Client: The target is a DUF3990 domain-containing protein from Lachnospiraceae.

Target sequence: MSKFKIKNTIYHGTIADIDNIDLTAGRGYKDFGKGFYLAYDKAQSIGIINKNYKIALKRKYSNITKNLYAFDTSQNELEKCKVKVFNSADIEWLDFILMCRKSSDTPHDFDVVIGPTADDDTSLCLNMYSEGVYGSVGSEEAKQTLLRNLEVENLGTQVFIGTKKGLSILCNKRRVDI

Starting binder: MSREQLKKIVLEFYRDKAGELFDLSEEELEELYERIQDMSIKEIFEVFAELGVDPDDVVEYYREKRAQ

Consultant: All structures and effects on binding here are inferred from computed predictions rather than measured.

Client: The first mutant is G52D, at a binder loop glycine whose backbone hydrogen-bonds to target R59. Give me a call: keep, cut, or indifferent?

Consultant: Cut; predicted binding worsens. The aspartate forms a salt bridge with target R59, but binder L6 and R63 lose their packing against target L124 and E131, respectively. The loop may need the backbone freedom of glycine.

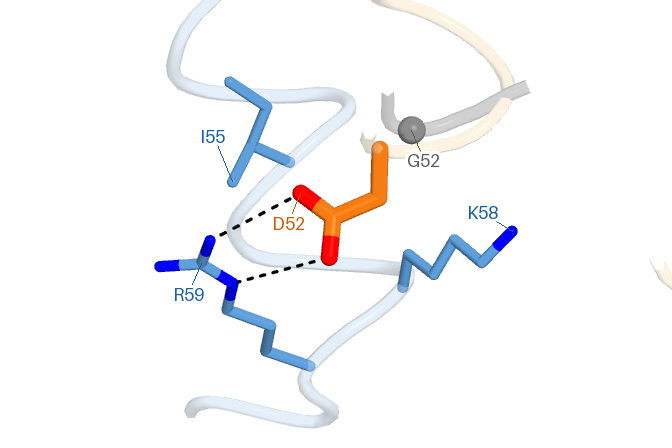
G52D near target I55, K58 and R59, with the old residue in gray, the new one in orange and target residues in blue. These views use one predicted model apiece and draw its polar contacts as dashes; the description keeps to bonds found in a majority of the models.

Client: Y62, in binder helix 4, rests against target M128 and V133. Is the Y62R mutant a stronger binder?

Consultant: No, it is predicted to be much weaker. No reliable binding arrangement emerges, probably because a charged arginine is a poor substitute for a ring against these hydrophobic side chains.

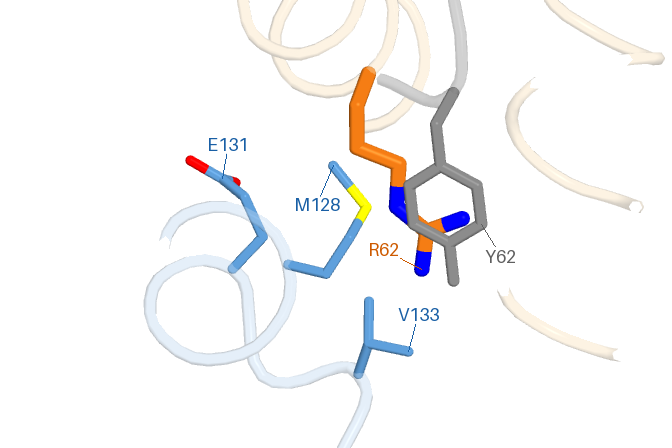
Y62R with target M128, E131 and V133.

Client: Binder loop residue D54 forms a salt bridge with target R59, while R63 in helix 4 packs and pairs its charge with target E131. Up, down, or flat: how do D54S and R63F together affect binding?

Consultant: Down sharply, in the prediction. The complex is too uncertain to read contacts from. Losing both charge pairs could be responsible, but neither substitution can be singled out.

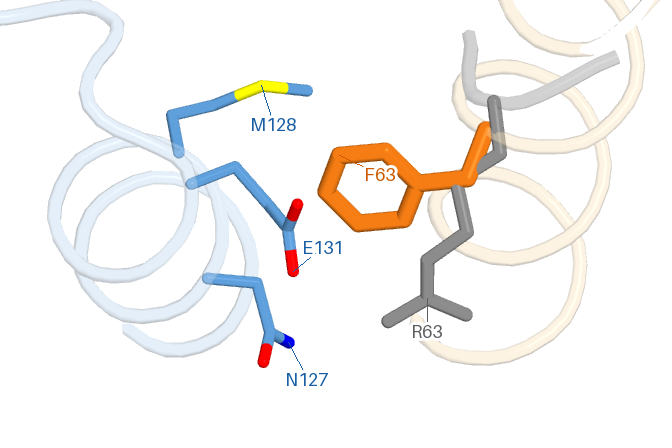
R63F with target N127, M128 and E131.

Client: If we introduce Y62L, replacing the ring that covers target M128 and V133, should we expect the binder to improve?

Consultant: No, expect a decline. The binder's placement is again uncertain. Leucine is nonpolar but smaller and not flat, which suggests that hydrophobicity alone is not enough here.

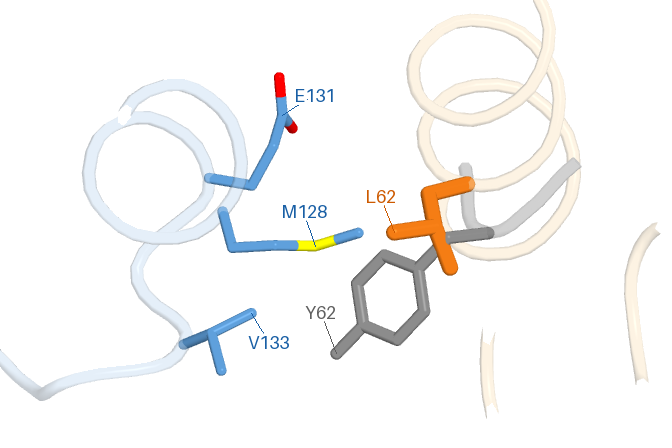
Y62L with target M128, E131 and V133.

Client: D54T replaces the binder loop aspartate that pairs with target R59. Keep, cut, or indifferent?

Consultant: Keep; predicted binding improves greatly, and this becomes the parent sequence. Threonine gives up the salt bridge and settles against target I55, which binder A49 stops touching. Its methyl group plausibly suits that nonpolar neighbor, while an exposed salt bridge may be worth little in competition with water.

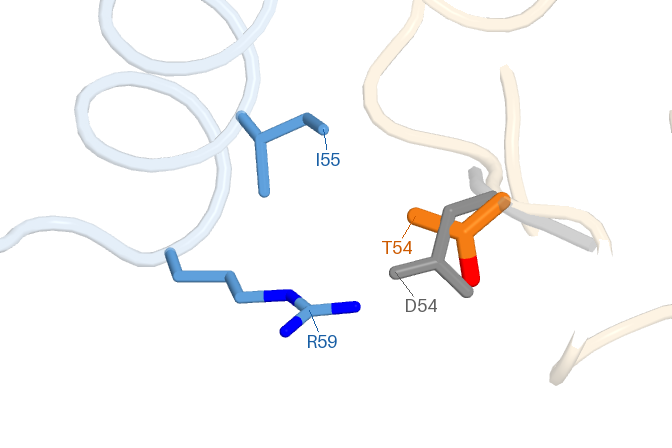
D54T with target I55 and R59.

Client: K42, in binder helix 3, makes a salt bridge to target D119. Is the K42F mutant a stronger binder?

Consultant: No, it is modelled as far weaker than the parent sequence. The ring only grazes target D121, and binder R63 stops packing against target E131. New contacts from binder M1 to target N149 and binder A49 to target I55 do not compensate. This acidic patch likely favors a positive charge.

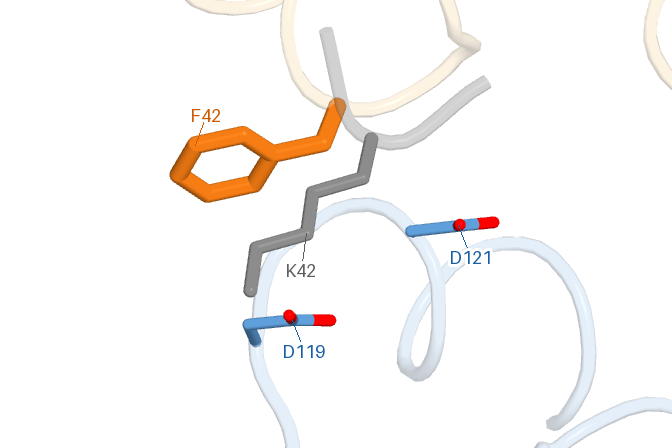
K42F with target D119 and D121.

Client: M1, at the binder's N-terminus, leans on target V133. Answer with up, down, or flat: what does M1Q do to binding?

Consultant: Down, by a large predicted margin. Glutamine finds no lasting partner, although binder L6, A49 and G52 gain contacts with target C125, I55 and R59, respectively. A polar amide presumably cannot replace methionine's hydrophobic packing.

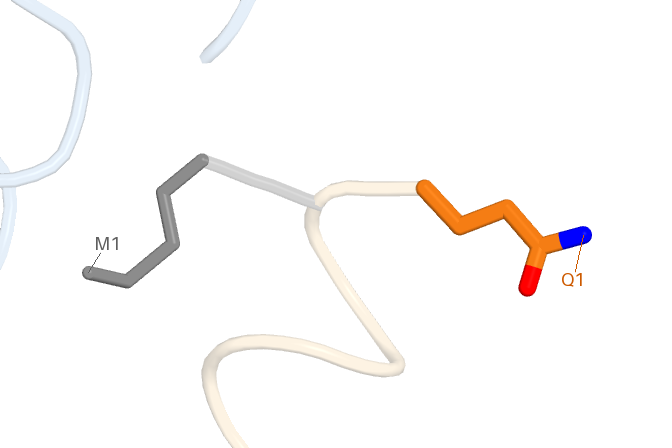
M1Q, with the old binder laid onto the new pose and no target residue close enough to draw.

Client: Binder Y62 now lies against target M128, E131 and V133. If we introduce Y62F, should we expect improvement?

Consultant: Yes, improvement is expected, and Y62F joins D54T in the parent sequence. Phenylalanine touches the same residues, so the contacts do not explain the gain. Perhaps the tyrosine hydroxyl is costly to shield from water.

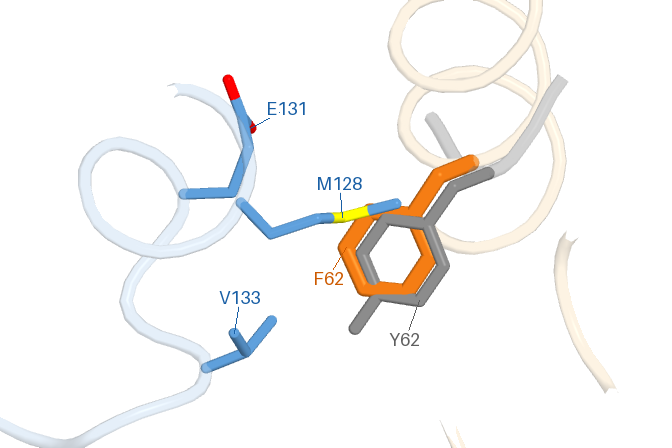
Y62F with target M128, E131 and V133.

Client: E50, in binder helix 3, packs and forms a salt bridge with target K54, and binder F62 covers target M128, E131 and V133. What is your call on E50V with F62R: keep, cut, or indifferent?

Consultant: Cut; computed binding is much worse. The binder docks differently, with its V50 making no consistent contact and its R62 against target L124. Given Y62R, losing the ring is a plausible cause, though E50V may contribute.

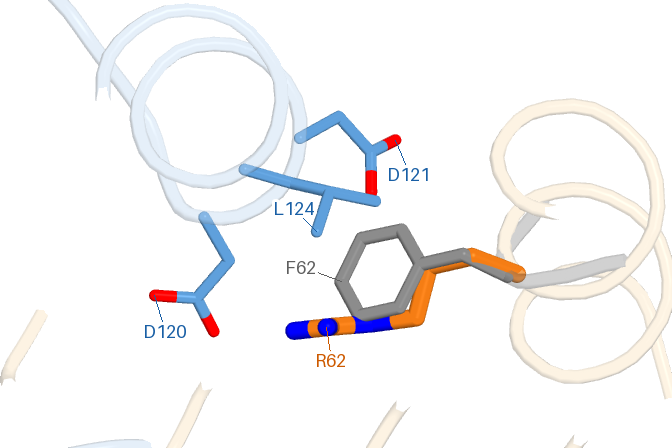
F62R with target D120, D121 and L124, the old binder laid onto the new pose.

Client: In binder helix 3, F45 sits against target D120 and L124, and L51 just brushes target K58. Is the mutant with F45M and L51H a stronger binder?

Consultant: Yes, it is predicted to be stronger, and both substitutions enter the parent sequence. Binder M45 retains only target D120, and the histidine lightly touches target K54 and K58. Binder M1 and K42 gain packing with target M128 and D121, respectively, and the backbone of binder G52 hydrogen-bonds to target K58. Binder E50 stops packing against target K54. The interface may be settling into a better fit, but neither substitution can take the credit alone.

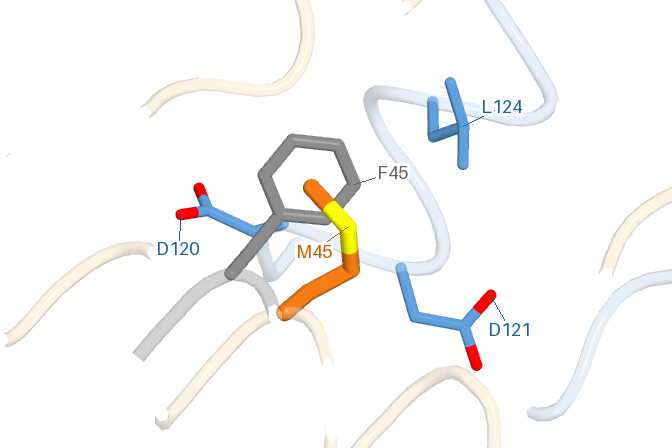
F45M with target D120, D121 and L124.

Client: Binder K42 now touches target D121 as well as pairing with target D119. Does K42I send binding up, down, or leave it flat?

Consultant: Down steeply, as modelled, with no dependable docked structure. Together with K42F, this suggests that hydrophobic bulk cannot stand in for lysine's charge beside these aspartates.

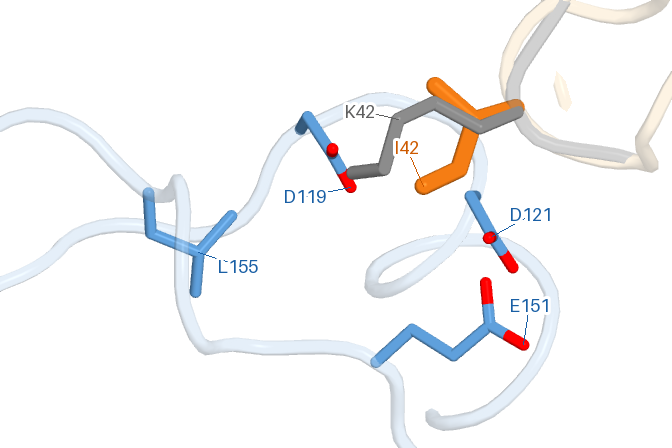
K42I laid onto the earlier design's pose, with target D119, D121, E151 and L155.

Client: I41, in binder helix 3, contacts target D121. Should we expect I41Y to improve the binder?

Consultant: No, expect a large decline. Tyrosine lies against target L124 instead. Binder R3 loses its salt bridge to target D121 and its hydrogen bond to the backbone of target N149, and binder M1 leaves target M128. There are gains, including a salt bridge from binder K42 to target E151, but the larger ring seems to displace more useful interactions.

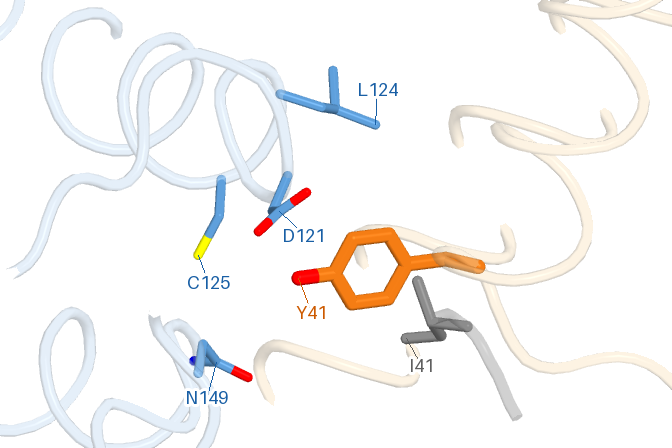
I41Y with target D121, L124, C125 and N149.

Client: Binder M45 touches target D120, and binder F62 touches target M128, E131 and V133. Keep, cut, or indifferent on M45F with F62L?

Consultant: Cut; predicted binding falls a long way, and the binder cannot be placed with confidence. Earlier designs dock with F45, whereas Y62L alone unsettles the complex, so leucine is the likelier cause. The pair does not prove it.

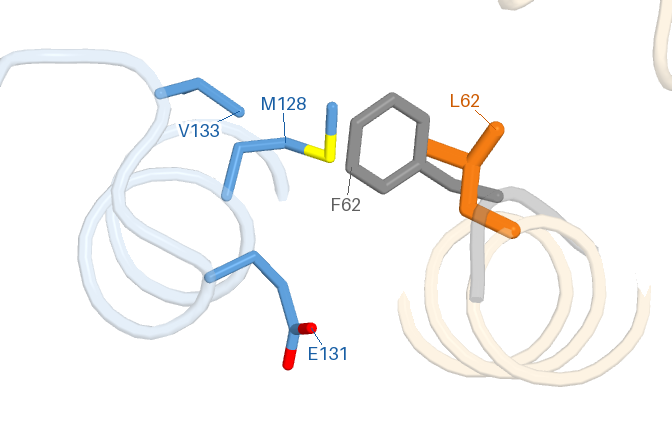
F62L laid onto the earlier design's pose, with target M128, E131 and V133.

Client: M45Q changes only the binder methionine resting on target D120. Does this mutant bind more strongly?

Consultant: No, it is expected to bind far more weakly, and there is no trustworthy pose to inspect. Glutamine is close to methionine in size, so polarity is the probable problem, particularly as nonpolar phenylalanine is also accommodated here.

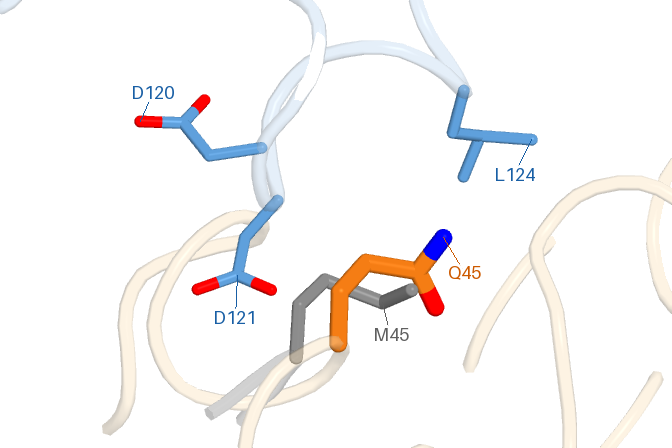
M45Q with target D120, D121 and L124.

Client: In binder helix 4, P55 nestles against target D120, S123 and L124, and V59 against target N127, M128 and E131. Up, down, or flat for P55N with V59Q?

Consultant: Down, with a large predicted loss. The asparagine hydrogen-bonds to the backbone of target D120, the glutamine to target N127, S130 and E131, and binder E50 gains packing and a salt bridge with target K54. However, binder I41, M45 and G52 lose their contacts with target D121, D120 and K58, respectively. The new bonds may not repay the cost of burying polar groups or losing proline's rigidity, though the two substitutions cannot be separated.

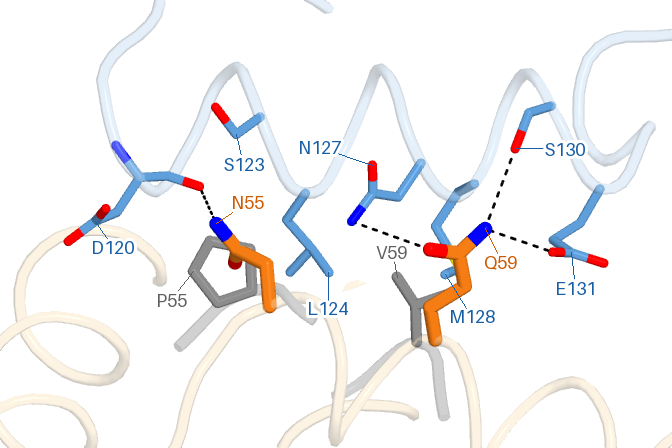
V59Q and P55N with target D120, S123, L124, N127, M128, S130 and E131.

Client: Which design is best overall?

Consultant: The one carrying F45M, L51H, D54T and Y62F. It has a confidently modelled interface and is predicted to bind far better than the starting binder.

Final sequence: MSREQLKKIVLEFYRDKAGELFDLSEEELEELYERIQDMSIKEIMEVFAEHGVTPDDVVEYFREKRAQ

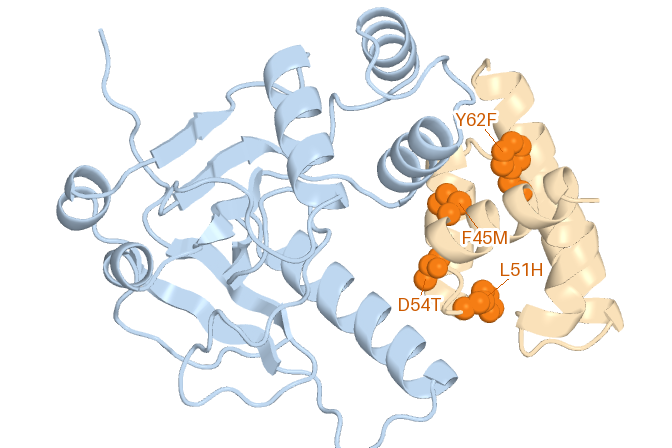
The whole final complex, with the target in pale blue, the binder in pale orange and the side chains that differ from the start as orange spheres.

Client: What does this target want from a binder?

Consultant: The predictions favor nonpolar cover over target L124, M128, V133 and Y134, supplied by binder M1, L6, P55, V58, V59 and F62. Binder position 62 does best with an aromatic ring, phenylalanine ahead of tyrosine. Beside target D120 and D121, they favor isoleucine over tyrosine at binder position 41 and a nonpolar side chain at 45, with methionine preferred when accompanied by H51.

They also favor positive charge facing the target's acids. Binder K42 pairs with target D119, binder R3 with target D121 and E151, and binder R63 and R66 with target E131, although only K42 is changed in isolation. In the binder loop facing target I55 and K58, they favor glycine at 52 and threonine at 54.

The changes to avoid, on these predictions, are glutamine at binder position 1 or 45, a hydrophobic residue at 42, extra bulk at 41, aspartate at 52, arginine or leucine at 62, and paired amides at 55 and 59. An added hydrogen bond or salt bridge need not improve predicted binding when packing is lost elsewhere.